User: A phenylalanine on a helix, beside a set of strands, marks the site on UPF0102 protein J2S35_001809 from Micrococcaceae.

The target sequence is MGRNQELGAAGEARVATWLEDHGVIVVARNWRGSAGEADIIGDDGVRLRVVEVKTRSSGACGHPLEAIGPEKYQRLWRLGQEFRAGFGQSRDLVVDAAAVSVEQGRLAVEYLADVRP

The starting nanobody is QVQLVESGGGSVQAGGSLRLSCVASGDTFSIYVMGWFRQAPGKEREGVAALFTKQGIPYYADSVKGRFTVSLDNAKNTVYLQMNSLKPEDTALYYCAAPVSRTVNIGDPEYYDYWGQGTQVTVSA

The predicted pose of the binder on its target:
Amino acid sequence: MGRNQELGAAGEARVATWLEDHGVIVVARNWRGSAGEADIIGDDGVRLRVVEVKTRSSGACGHPLEAIGPEKYQRLWRLGQEFRAGFGQSRDLVVDAAAVSVEQGRLAVEYLADVRP
Amino acid sequence: QVQLVESGGGSVQAGGSLRLSCVASGDTFSIYVMGWFRQAPGKEREGVAALFTKQGIPYYADSVKGRFTVSLDNAKNTVYLQMNSLKPEDTALYYCAAPVSRTVNIGDPEYYDYWGQGTQVTVSA
Repeated sequence: MGRNQELGAAGEARVATWLEDHGVIVVARNWRGSAGEADIIGDDGVRLRVVEVKTRSSGACGHPLEAIGPEKYQRLWRLGQEFRAGFGQSRDLVVDAAAVSVEQGRLAVEYLADVRP
Repeated sequence: QVQLVESGGGSVQAGGSLRLSCVASGDTFSIYVMGWFRQAPGKEREGVAALFTKQGIPYYADSVKGRFTVSLDNAKNTVYLQMNSLKPEDTALYYCAAPVSRTVNIGDPEYYDYWGQGTQVTVSA
């Protein structure tokens, strides 16, 4: 496993913990549907959250949340709809973004709820 | 370590009801989700229901939604699967399961590590 893959997996695990600390249960990770793969799907009791995670080896790269464009948004939305249909859920869907950066040897999370292109 | 033991299976006519029990023992504090799965002969094992135990949030396969209910009795460390309006298609060996890690896809048996021995449910026309 390469260092970038290990960092990416660590970043996703950190966001999963962050979500649980903030009242969101994680119901799936790396969930595969027809449109691709969703990094995390969470449920806060009100909404079903499809979370895109971007992990960086440093905090020097540009704005962390500019990476979700209209095409990626639509794919994540479709993945959420497929998950919801497969489990008979009727909660409203939202797409969230999480940026993970390495700060002083720790993984820091910046989280944006309900991002839209 | 966690041990899971299912009970409550049996034979019933279509339209009938059964309640399955899954008793957990050992390090039950580590259990954050309990899944129910079933496997009919010649078919893949499929997820039926799941319960996130701290939040009380259930998930159901579309094929059982409205007929099956999952619940928890914390005092007995027991998760129940109430099965109503049973159909011949529900005939299967039913398992409860729990993951070791916090990484789960709730309907995918590969993400569950602790499994009971299974309890047979047979529904006749």

How do they meet?

Model: Every structure and binding effect here is a computed prediction, not a measurement. Numbering is sequential along each chain. That phenylalanine is target F87, which, along with target V27, touches the binder's Y59 in CDR2 and I106 in CDR3. Each candidate is compared with the parent, the best design so far.

User: Does Y59L tend to improve or spoil binding?

Model: It is predicted to spoil it badly. The tyrosine lies against target V27, F83, F87 and Q89 and hydrogen-bonds to D43. Leucine offers neither ring nor hydroxyl, and no reliable pose emerges.

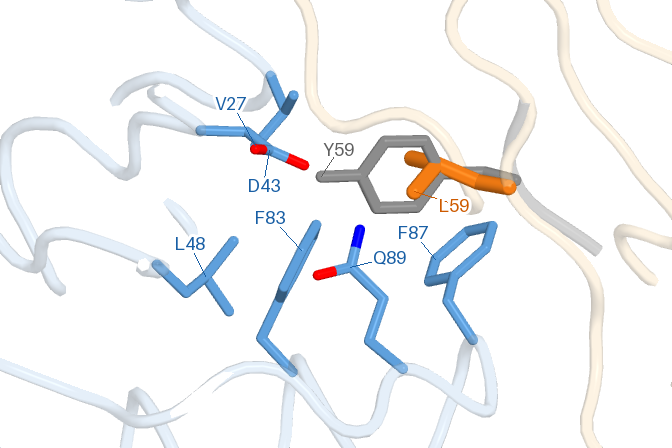
Y59L near target V27, D43 and F87, with the old side chain gray, the new one orange and target residues blue. Dashes in these pictures mark polar contacts in a single prediction; the text counts only contacts that most of the models share.

User: Is I57R tolerated without loss of affinity?

Model: Yes, predicted affinity even improves, and this becomes the parent. In CDR2, isoleucine only touches target I25. Arginine keeps that contact and adds a salt bridge and backbone hydrogen bond to target D43, apparently outweighing repulsion from nearby R91.

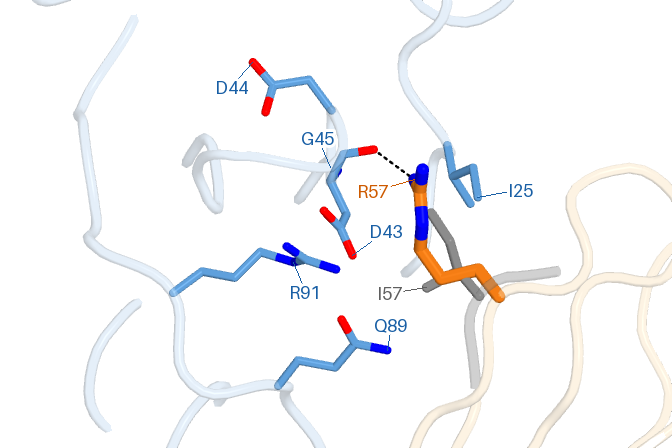
I57R near target I25, D43 and R91.

User: Does the candidate with R57Y and N105I lose affinity?

Model: Yes, the predicted loss is large. Tyrosine cannot form the salt bridge to target D43, and isoleucine replaces a polar CDR3 residue beside target A28. Without a trustworthy pose, neither swap can be singled out.

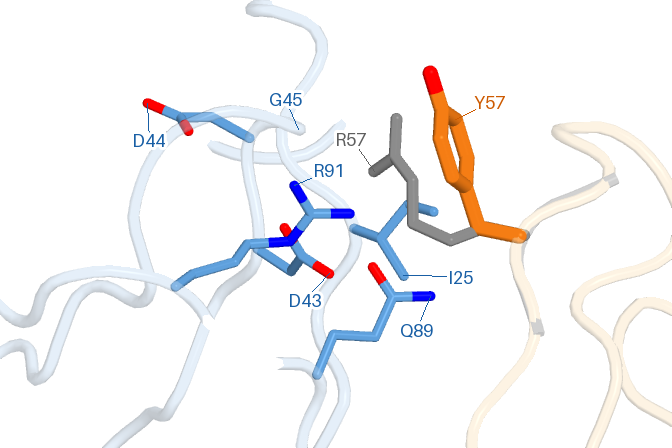
R57Y laid onto the parent's pose, near target I25 and D43.

User: Do R57F and P58R make a better or a worse binder?

Model: A much worse one, as modelled. Phenylalanine rests on target I25, D43, D44 and G45 but gives up arginine's polar bonds, a plausible cost. Binder position 58 keeps its backbone hydrogen bond to target Q89, though losing proline's rigidity may also matter.

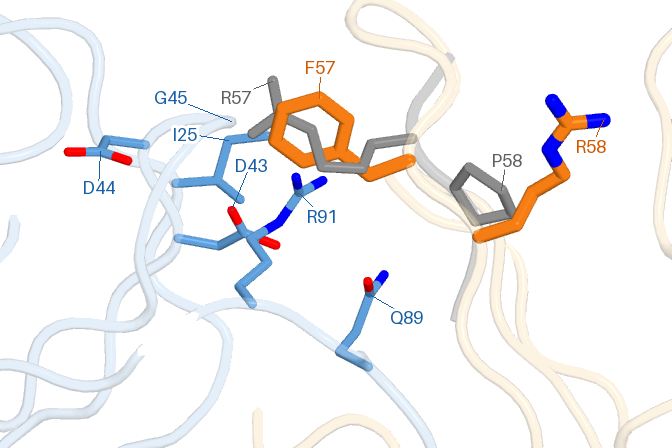
R57F and P58R near target I25, D43 and Q89.

User: Does N105S help or harm binding?

Model: It is expected to harm it. Serine keeps the contact with target A28 and adds a hydrogen bond to the R29 backbone, while binder V104 loses touch with target V27. The extra bond does not ensure a better fit.

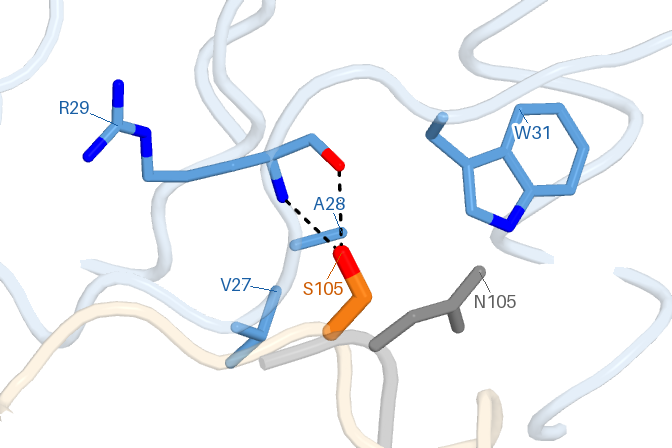
N105S near target A28 and R29.

User: Are R57K and G107Y tolerated together?

Model: No, computed affinity falls sharply. Lysine stays near the positive target R91 without arginine's bonds to D43. Tyrosine, replacing a CDR3 glycine that grazes target F87, presses on that residue and hydrogen-bonds to its backbone, but binder A61 loses its own F87 contact. Either swap could be responsible.

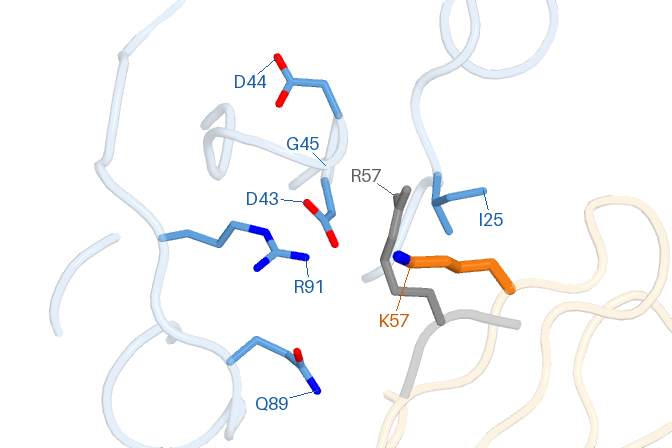
R57K near target I25, D43 and R91.

User: Does I106L lose affinity?

Model: Yes, it is predicted to. Leucine still meets target V27 and F87, but loses F83 and the backbone pairing with V27. Isoleucine branches closer to the backbone, which probably suits this strand-like contact.

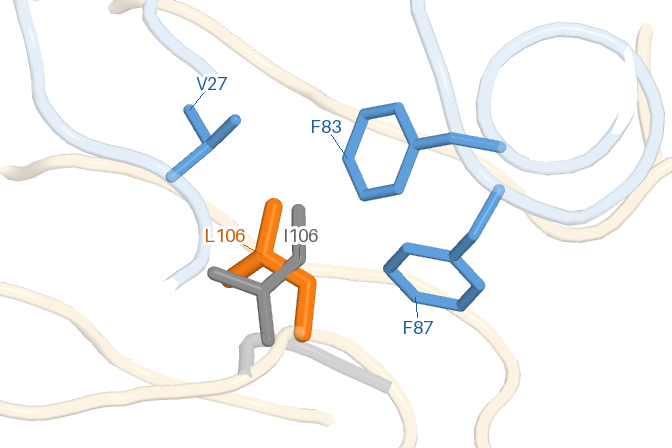
I106L near target V27, F83 and F87.

User: Is the binder better or worse with Y59W and V104L?

Model: Far worse, by prediction, with no dependable pose. Tryptophan is bulkier and lacks the hydroxyl that bonds to target D43. Leucine alters a CDR3 residue that touches target V27 and pairs backbones with R29. Their effects cannot be separated.

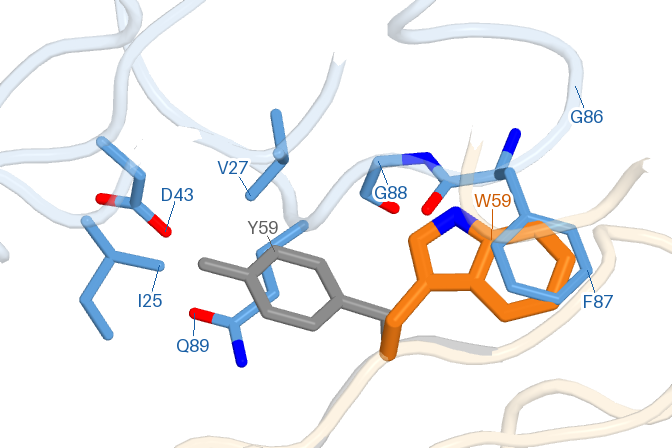
Y59W laid onto the parent's pose, near target V27, D43 and F87.

User: Does T103D improve binding or spoil it?

Model: It is predicted to improve it, and the swap carries forward. This CDR3 threonine only brushes target R29; aspartate brushes R29 and N30, and binder V104 gains contact with target V26. A negative charge near R29 may help, but such light contacts explain little.

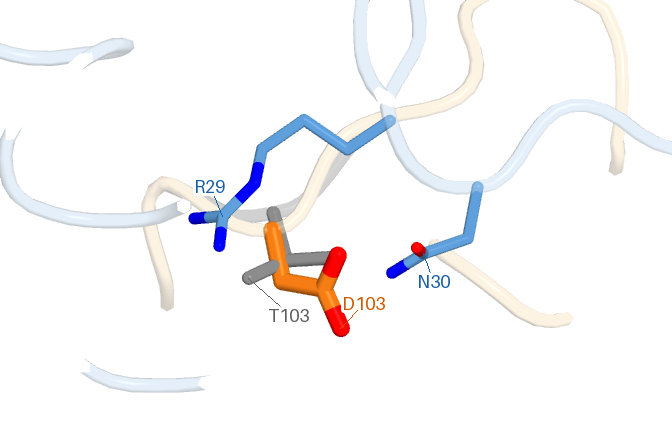
T103D near target R29 and N30.

User: Does affinity survive Y59W with I106D?

Model: No, the computed loss is severe and the pose uncertain. Tryptophan again removes the hydroxyl facing target D43, while aspartate puts a charge where isoleucine meets the hydrophobic V27, F83 and F87. Both plausibly hurt.

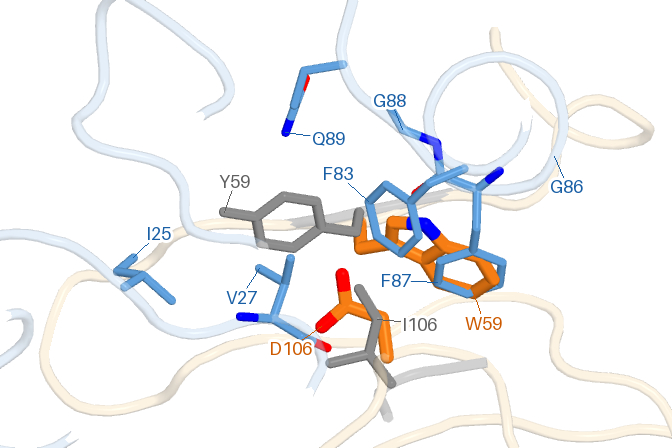
Y59W and I106D laid onto the parent's pose, near target V27, F83 and F87.

User: Do Y59M and Y111D cost affinity?

Model: Yes, a great deal in the prediction. Methionine still reaches target V27 and F87 but loses D43 and Q89. In CDR3, Y111 skims target R29 and N30, whereas aspartate makes no lasting contact. Losing the D43 hydrogen bond is a likely factor, though not isolated here.

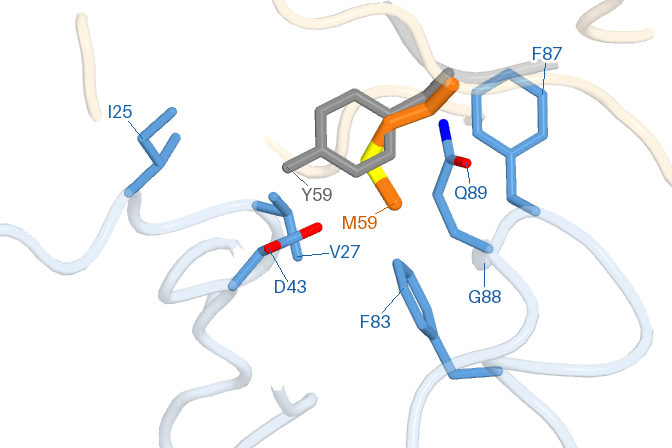
Y59M near target V27, D43 and F87.

User: Does N105R give a better or a worse binder?

Model: A far worse predicted binder. Asparagine lightly touches target V27, A28 and W31. Arginine reaches W31 and R32, hydrogen-bonds to the R29 and N30 backbones and forms a salt bridge with E37. Its bulk or repulsion from R32 may offset all that, but the contacts alone do not account for the drop.

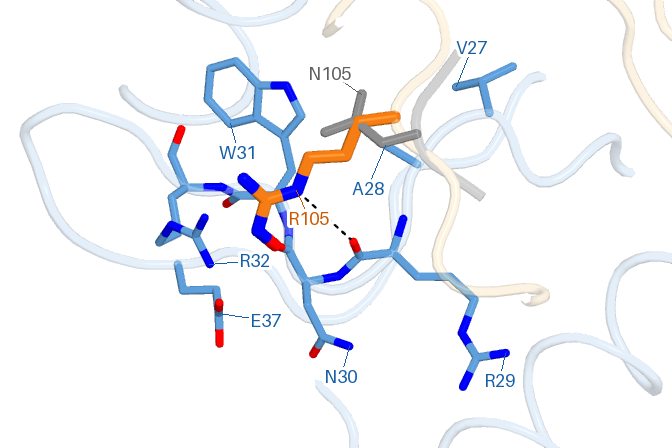
N105R near target W31, R32 and E37.

User: What does N105A do to binding?

Model: It weakens predicted binding. Alanine sits against target W31, and binder D103 and E110 gain polar contacts, but binder R57, P58 and D62 lose hydrogen bonds to the target. Asparagine may help position the whole interface.

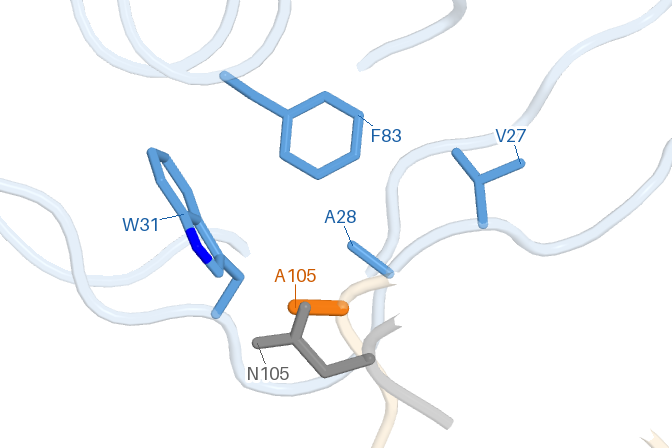
N105A near target A28 and W31.

User: Are F52M and V104I tolerated?

Model: Yes, modelled affinity even rises, giving a new parent. In CDR2, methionine keeps target I25 and releases V27. Isoleucine keeps A28 and the R29 backbone pairing but releases V26 and V27. Binder D103 now hydrogen-bonds to target N30, and R57 trades its D43 backbone bond for a renewed salt bridge. These shifts may explain the gain, but neither swap earns sole credit.

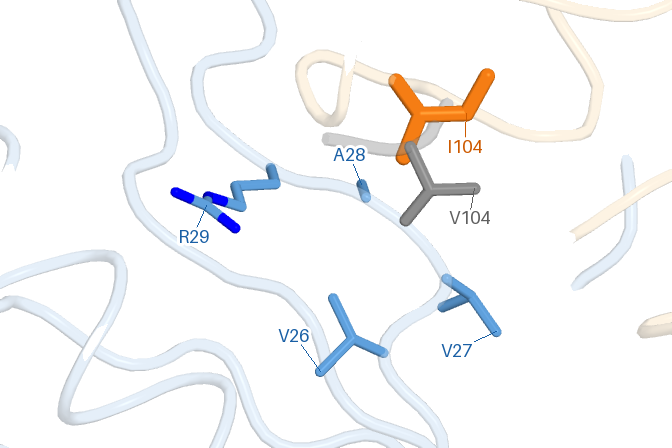
V104I near target V26, V27, A28 and R29.

User: Does the candidate with I104F and D108G lose affinity?

Model: Yes, predicted affinity drops. Phenylalanine spreads across target V26 through R29 and keeps the backbone pairing, so lost packing there is no explanation. Glycine removes a faint contact with target W31 and may loosen CDR3. The cause stays unclear.

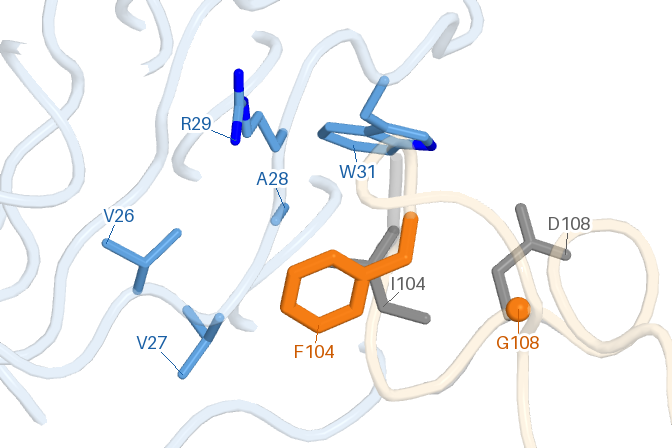
I104F and D108G near target V27, R29 and W31.

User: Is the binder better or worse with Y59N?

Model: It is expected to be much worse, and no convincing pose appears. Asparagine can form hydrogen bonds, but is probably too short to reach target D43 while covering V27 and F87.

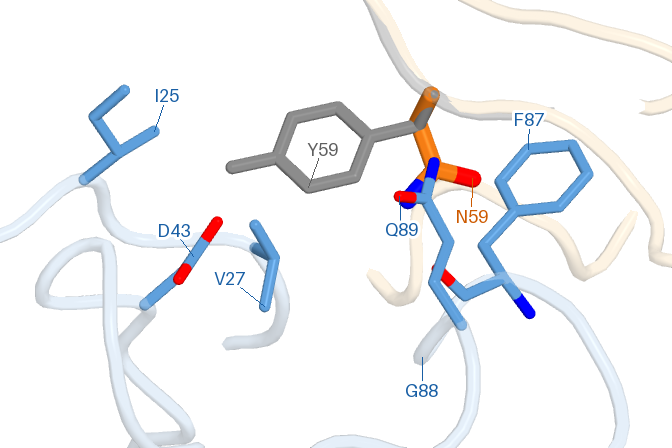
Y59N laid onto the parent's pose, near target V27, D43 and F87.

User: Do Y59S and I104R improve or spoil binding?

Model: They spoil it greatly in the prediction, leaving the pose unresolved. Serine has a hydroxyl but lacks the ring that carries one to target D43. Arginine replaces a hydrophobic contact on target A28 with a positive charge near R29. Either could contribute.

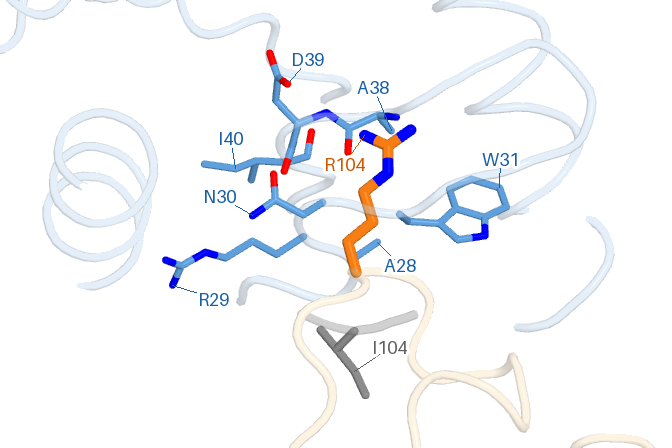
I104R laid onto the parent's pose, near target A28, R29 and N30.

User: Which design comes out best?

Model: The one carrying F52M, I57R, T103D and V104I. It has a confidently modelled interface and is predicted to bind far better than the start.

Its sequence is QVQLVESGGGSVQAGGSLRLSCVASGDTFSIYVMGWFRQAPGKEREGVAALMTKQGRPYYADSVKGRFTVSLDNAKNTVYLQMNSLKPEDTALYYCAAPVSRDINIGDPEYYDYWGQGTQVTVSA

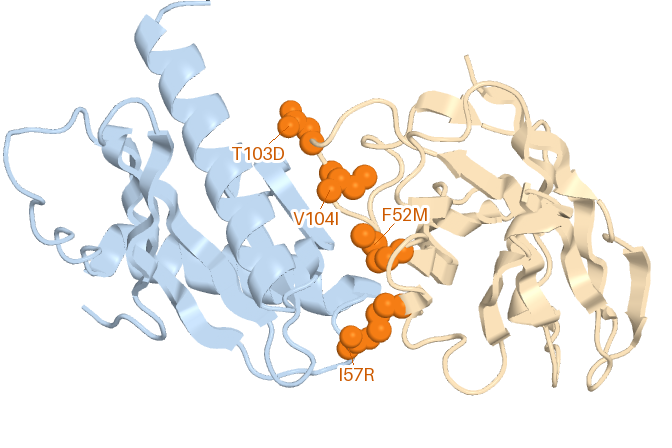
The final complex, with the target pale blue, the binder pale orange and side chains that differ from the start as orange spheres.

User: What does this target want from a binder?

Model: The predictions favor tyrosine at binder position 59, covering target V27 and F87 while hydrogen-bonding to D43, and arginine at 57, reaching that same aspartate across I25. In CDR3, they favor isoleucines at 104 and 106, pairing backbones with target R29 and V27, with I106 also meeting F83 and F87. Aspartate suits 103, near target R29 and N30, and asparagine suits 105, beside W31. Methionine at 52, against target I25, is supported only together with I104.

They argue against replacing Y59 or R57, using leucine at 106, and either shrinking N105 or making it a long, positive side chain. Added contacts alone are a poor guide, since several candidates gain them and still lose predicted affinity.